The target is the bacterial LPS-assembly lipoprotein LptE: MKSGHDTTRRRLLLAGLATFGLAGCGFHLRGQLDMPFKRAYLNANRNERFMNRIARQLEINGVVLTERLNEADVSIRLFNIKRERDILSLNRAGKAREYRLVTTLSFAVERADGTTVRPAERISVRRDVTYDDTQLLAKDQEEAMLYRDMEDDIAQQLVRRLAAIKLDASAAQ

The starting design is a 64-residue minibinder: SIPRRIIRPILEEMVDILEDIQERLQRMQEENAHGHEHVREEIERMLRMVHRMLVFVEMLLQQL

Computed backbone of the complex, before any changes:
């Protein structure tokens, strides 16, 4: 039964969001990059969490993601997403002691007409990690958190490189 | 300074929770792709709401 308790809770949450939004009206957003295009077609697998994070970062920076290529100023293609784990050293028992985690993303940018704006570029992020054999049960969770941090780093680097694109000034009119 | 150290982990956990909800809703959307229109519309509405919440929370994190 959804009684007045649920209705009151929803009203409080909505009131809290409205109050929070009104307080935010007096704030300038810091760190938002001035993007050289407004509309983009994101050519990526949107069922993947990493790709959805990239999409949200673009939207936070003012980019409108279009459903169709012909509605966009540029097409951003994301590909060659890799997670690699290299052993750097072994302990005396011959088990891995140090690992290098590497996450790589490639992207390319074209105008909607197919004209290349940025040829394929690669972004790589790495983390060197030392593991103690006595903590094997927590290892998978720690690596997942590290890969998430690396993905966030890549998303930020991608947005910065996209913000640095120079489009033809006559086309910007 | 002290509020940022406390607030950031909370917001990060909210993102994790919202992403899990989003994934569950995406599975429901796939399972109901050929279902009744009102069910599909409700799932889409919930997905839009979760998306906006994620954008908002991530904007807050960026300001910290």
């Amino acid at each position: 039964m959804k009684s007045g308790h649920d209705t009151t809770r929803r009203r409080l949450l909505l009131a809290g969001l409205a109050t929070f939004g009104l307080a935010g009206c007096g704030f300038h957003l810091r760190g938002q990059l001035d993007m050289p295009f407004k509309r983009a077609y994101l050519n990526a697998n949107r069922n993947e969490r990493f790709m959805n994070r990239i999409a949200r970062q673009l939207e936070i920076n003012g980019v409108v993601l279009t459903e169709r290529l012909n509605e966009a100023d540029v097409s951003i293609r994301l590909f060659n997403i890799k997670r690699e784990r290299d052993i750097l050293s072994l302990n005396r028992a011959g088990k891995a002691r140090e690992y290098r985690l590497v996450t790589t993303l490639s992207f390319a940018v074209e105008r909607a007409d197919g004209t290349t704006v940025r040829p394929a570029e690669r972004i790589s992020v790495r983390r060197d990690v030392t593991y103690d054999d006595t903590q094997l049960l927590a290892k998978d969770q720690e690596e997942a958190m590290l890969y998430r941090d690396m993905e966030d780093d890549i998303a930020q680097q991608l947005v910065r490189r996209l913000a640095a694109i120079k489009l033809d000034a006559s086309a910007a009119q | 300074s002290i509020p940022r150290r406390i607030i950031r982990p909370i917001l990060e956990e909210m993102v994790d929770i919202l992403e899990d909800i989003q994934e569950r809703l995406q599975r429901m959307q796939e399972e109901n792709a050929h279902g009744h229109e009102h069910v599909r519309e409700e799932i889409e509405r919930m997905l839009r709401m979760v998306h906006r919440m994620l954008v908002f929370v991530e904007m807050l994190l960026q300001q910290l």

The site is largely helical and rich in arginine. The binder's first helix is acidic here: Glu19, Asp20 and Glu23 form salt bridges with target Arg49, Asp16 pairs with target Arg148, and Glu19 also reaches target Arg53, Arg56 and Arg148. From the second helix, His51, Leu54, Val55 and Glu58 surround target Arg56, while Phe56, Met59, Leu60 and Gln63 lie along a more hydrophobic patch of target Phe20, Leu29 and Ile60.

All structures and binding effects here come from computation, not experiment. Each variant is built on and compared with the parent, the best design so far.

When introduced into this binder, L54E+V55Y is predicted to impair binding. Binder Leu54 and Val55 both rest against target Arg56, and the variant has no reliable placement. Arginine has a hydrocarbon stem as well as a charged tip, and these substitutions may fit that stem poorly.

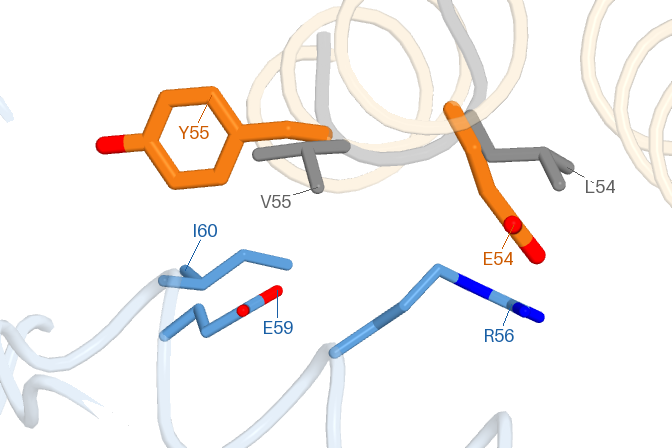
L54E+V55Y is overlaid on the parent's pose near target Arg56, Glu59 and Ile60, with old side chains gray, new ones orange and target residues blue. Throughout, dashed lines are the polar contacts of just the one model drawn; some don't hold up in repeat predictions, and the text doesn't count them.

Against the parent, S1N+H51Y wins on predicted affinity. Binder position 1 makes no lasting contact either way. Tyr51 keeps histidine's contact with target Arg56 and hydrogen bond to Glu59, adds a hydrogen bond to Arg46, and packs against Asn52 and Glu59. Binder Gln22 also gains a hydrogen bond to target Asn52. The larger ring is the likely cause, though it is not tested alone. This variant becomes the parent.

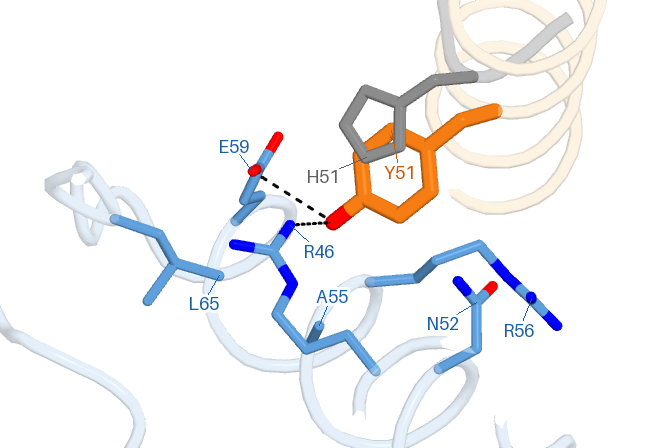
H51Y is shown with target Arg46, Asn52, Arg56 and Glu59.

With E23Y+L54Y, the modelled complex seems much more loosely bound. Binder Glu23 pairs with target Arg49 and Leu54 leans on target Arg56, but the variant finds no dependable pose. Lost charge, added bulk or both could be responsible.

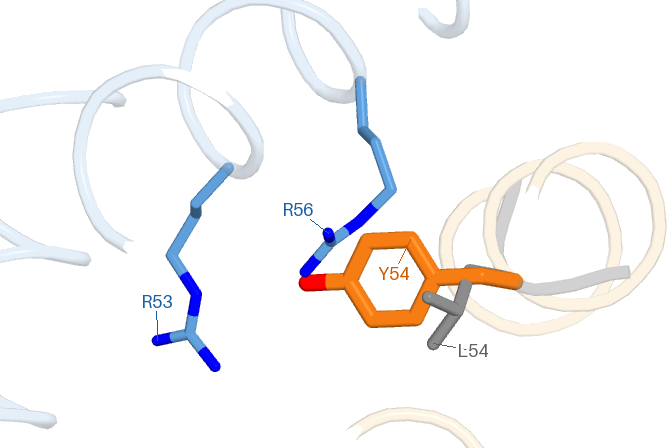
L54Y is overlaid on the parent's pose beside target Arg53 and Arg56.

Q62L has essentially no predicted effect on binding. Binder Gln62 only grazes the target, whereas leucine packs against target Gly31 and Gln32. New contacts also appear with target Arg9, Leu13 and Gly16, yet bring no clear benefit, so the parent stays.

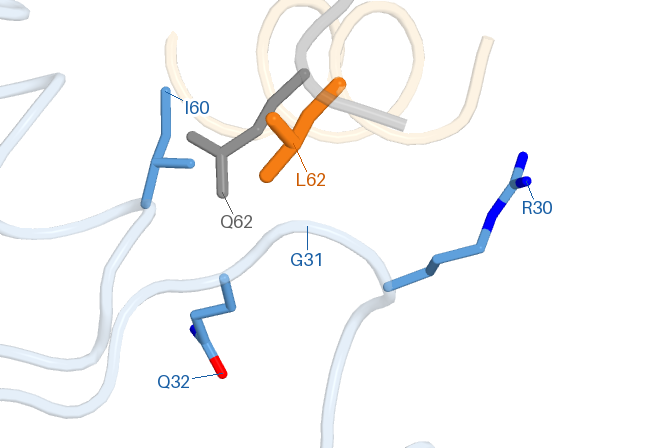
Q62L is shown with target Arg30, Gly31, Gln32 and Ile60.

The Y51F+E58R variant loses heavily on predicted affinity and cannot be placed with confidence. Phenylalanine lacks the hydroxyl that lets binder Tyr51 hydrogen-bond to target Arg46 and Glu59. Arginine at 58 replaces the salt-bridge partner of target Arg56 with a like charge, which is plausibly the greater problem.

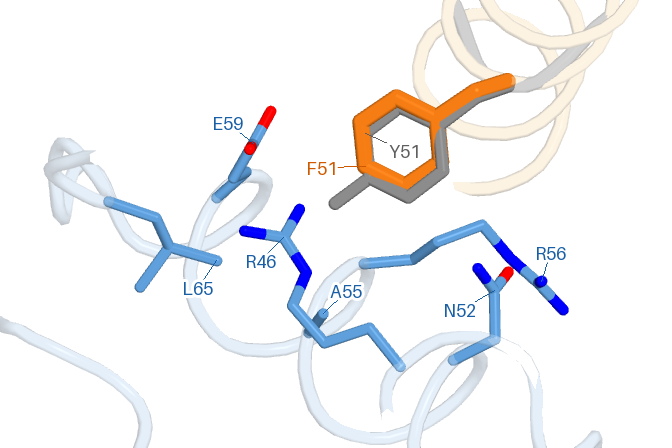
Y51F is overlaid on the parent's pose among target Arg46, Asn52, Arg56 and Glu59.

With E19Q+M59L, the complex is expected to be far less tightly bound, and no convincing pose emerges. Glutamine cannot reproduce the salt bridges from binder Glu19 to target Arg49 and Arg56. Branched leucine may also fit target Leu29 and Ile60 less well than flexible Met59.

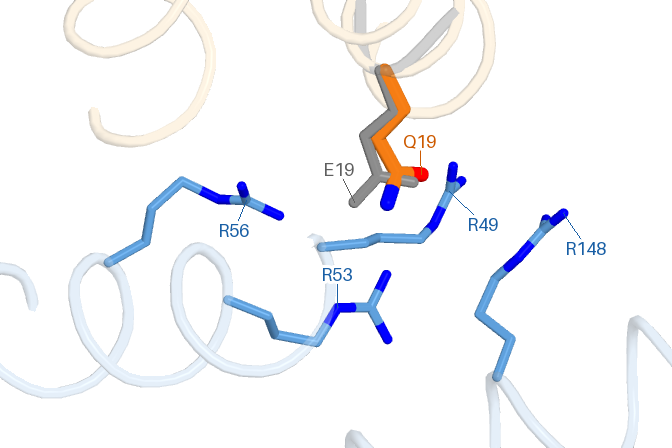
E19Q is overlaid on the parent's pose near target Arg49, Arg53, Arg56 and Arg148.

In this binder, L54Q+M59L severely impairs predicted binding, again leaving the pose uncertain. A polar side chain replaces binder Leu54 against target Arg56, and leucine replaces Met59 against target Leu29 and Ile60. M59L recurs from the previous variant, which makes it suspect without establishing its own cost.

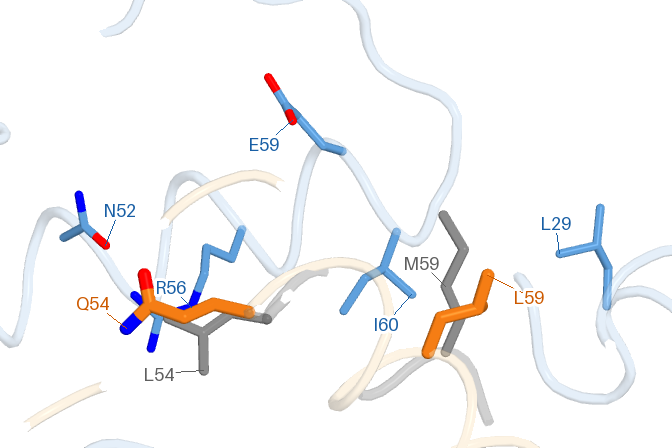
L54Q+M59L is shown with target Leu29, Arg56 and Ile60.

Against the parent, E58N loses by a wide margin on computed affinity. Binder Glu58 both packs against target Arg56 and forms a salt bridge with it. With shorter, neutral asparagine there is no trustworthy pose, suggesting that the negative charge helps anchor the binder.

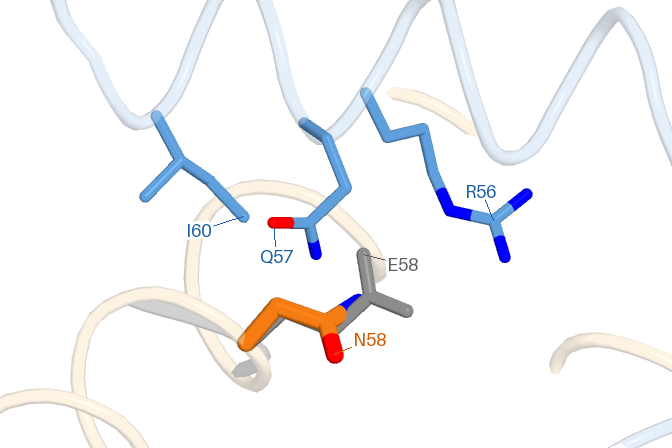
E58N is overlaid on the parent's pose beside target Arg56, Gln57 and Ile60.

With E19V+Q62V, the predicted complex seems more loosely bound. Binder Val19 loses the salt bridges to target Arg49 and Arg56 and merely brushes the latter, while Val62 stays as peripheral as glutamine. The binder shifts, bringing its Glu58 against target Ile60. The missing charge is the likelier explanation for the decline.

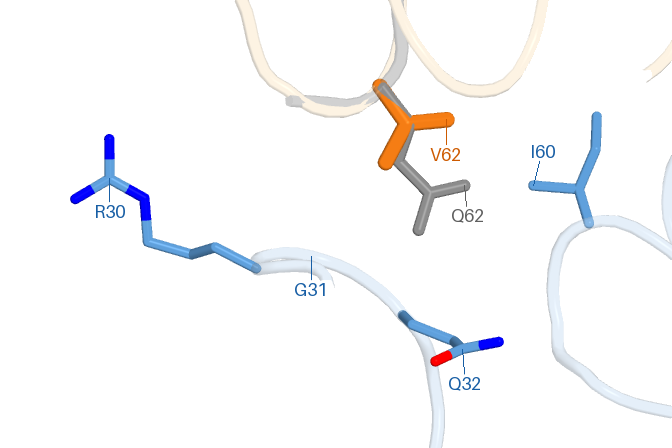
Q62V is shown with target Arg30, Gly31, Gln32 and Ile60.

When introduced alone, Y51W improves predicted binding. Binder Trp51 keeps the packing against target Asn52, Arg56 and Glu59, still hydrogen-bonds to Glu59, and now reaches Ala55. The hydrogen bond to target Arg46 disappears, as does that from binder Gln22 to target Asn52, so broader coverage by the indole apparently outweighs them. Trp51 is carried forward.

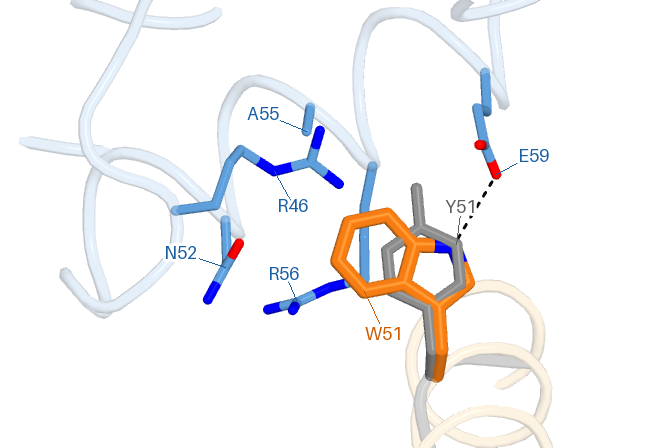
Y51W is shown with target Asn52, Ala55, Arg56 and Glu59, the old binder overlaid on the new pose.

The V55Y variant falls far behind the parent on predicted affinity. Binder Val55 sits against target Arg56, whereas tyrosine contacts target Glu59 and Ile60 instead. The ring is probably too large for valine's place, which could also account for the earlier L54E+V55Y result.

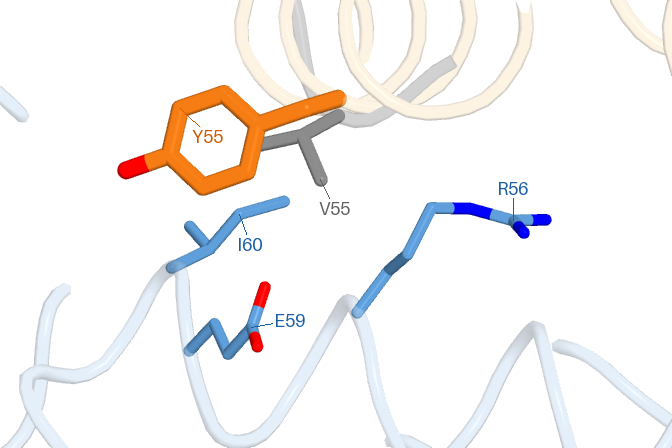
V55Y is shown with target Arg56, Glu59 and Ile60.

With I17E+Q22E, the modelled complex seems about as tightly bound. Binder position 17 has no persistent contact before or after. Glu22 turns a glancing approach to target Asn52 and Arg56 into a salt bridge with Arg56, and the pose moves. Another acid near this arginine need not help, and neither mutation is kept.

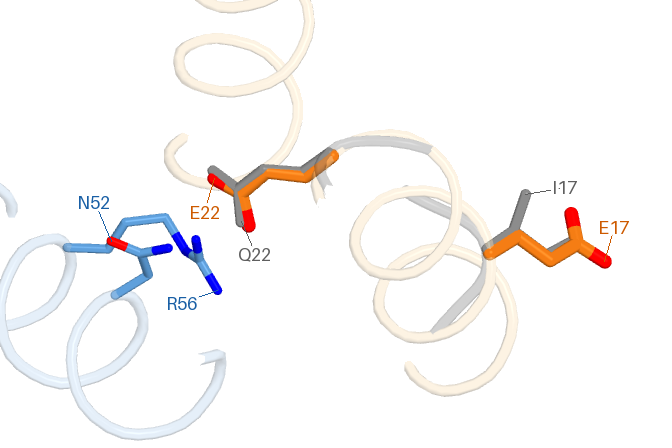
I17E+Q22E is shown with target Asn52 and Arg56, the old binder overlaid on the new pose.

E19W+Q22S is predicted to impair binding severely, leaving no reliable pose. Binder Gln22 has little contact to lose, but Glu19 bridges target Arg49, Arg53 and Arg56. As with glutamine and valine, tryptophan at 19 removes the charge that suits this cluster.

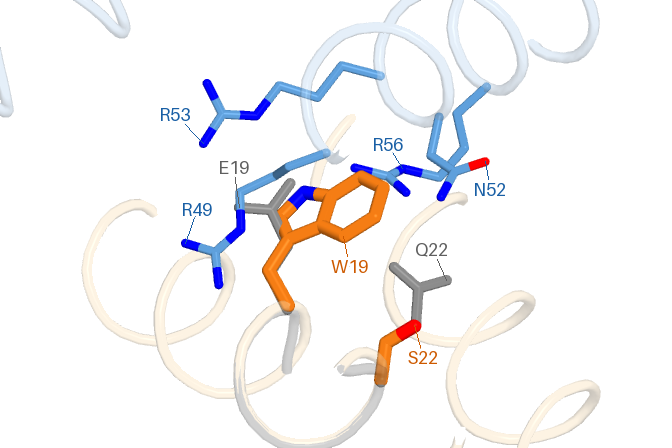
E19W+Q22S is overlaid on the parent's pose near target Arg49, Asn52, Arg53 and Arg56.

Against the parent, Q26S roughly ties on computed affinity. Binder Gln26 skims target Arg46, Asn47 and Asn52, while serine makes no steady contact and the pose shifts. This edge seems to contribute little in the present parent, which is retained.

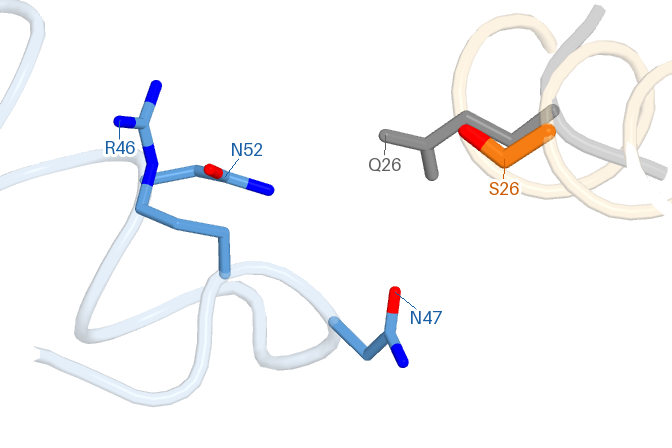
Q26S is shown with target Arg46, Asn47 and Asn52.

With Q22F+E58D, the predicted complex seems more tightly bound. Binder Asp58 gives up packing against target Arg56 but keeps the salt bridge. Since similarly sized asparagine fares badly, charge appears to matter more than length here. Binder Phe22 only brushes target Asn52, and Gln26 gains a hydrogen bond to target Asn47. The credit cannot be divided, and both mutations enter the parent.

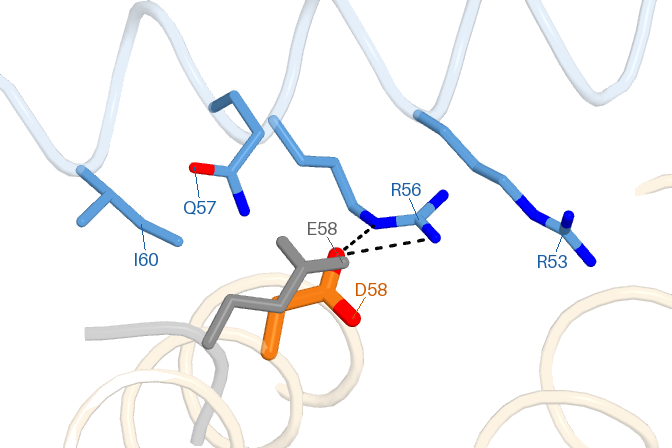
E58D is shown with target Arg53, Arg56, Gln57 and Ile60.

In this background, E23D+L54F greatly weakens predicted binding, and the placement becomes uncertain. Aspartate keeps the charge of binder Glu23 but may fall short of target Arg49, while phenylalanine may crowd target Arg56 where Leu54 fits.

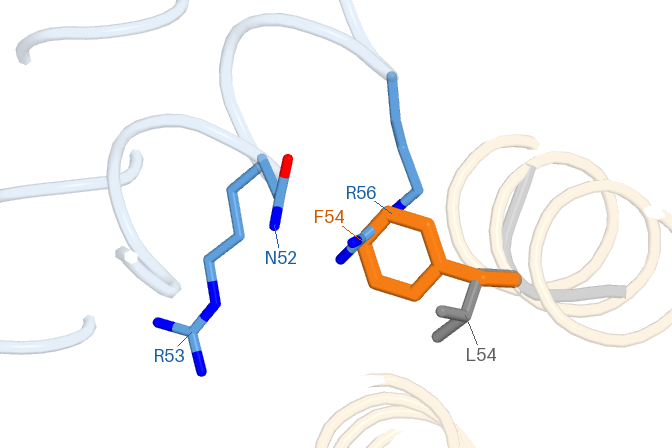
L54F is overlaid on the parent's pose beside target Asn52, Arg53 and Arg56.

The F22I variant loses badly on predicted affinity. Isoleucine lacks even the light touch of binder Phe22 on target Asn52. Binder Gln26 loses its hydrogen bond to target Asn47, while Asp58 gains packing against target Arg56. These small changes do not readily explain so large a drop.

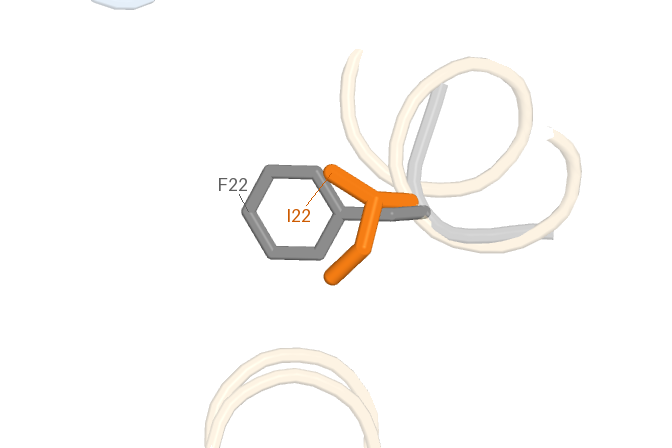
F22I is shown with the old binder overlaid on the new pose and no target residue close enough to draw.

The best design carries S1N+Q22F+H51W+E58D, has a confidently modelled interface, and is predicted to bind far better than the start: NIPRRIIRPILEEMVDILEDIFERLQRMQEENAHGHEHVREEIERMLRMVWRMLVFVDMLLQQL

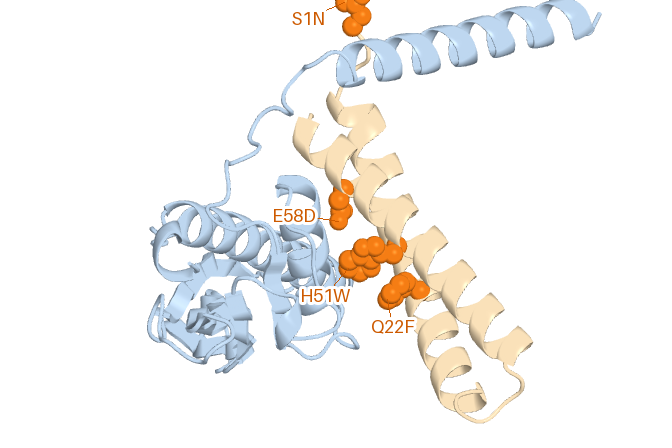
The final complex has the target in pale blue and the binder in pale orange, with side chains that differ from the start as orange spheres.

For this target, the predictions favor a binder that meets the arginines with acids and fits closely around Arg56. That means a negative charge at binder position 58, along with Glu19 and Glu23 facing target Arg49. Position 51 suits a large aromatic that can hydrogen-bond to target Glu59, with tryptophan the best tried. Compact hydrophobic Leu54 and Val55 complete the fit at target Arg56, and Met59 covers target Leu29 and Ile60. Phenylalanine is preferred to isoleucine at 22, for unclear reasons. The evidence at 19, 23, 54 and 59 is less direct, since these change only alongside other mutations.

The predictions argue against removing the charge at binder positions 19 or 58, putting a bulky ring at 55, or replacing Leu54 with polar or aromatic residues. Extra contacts at the rim, such as leucine's at 62, offer little expected gain.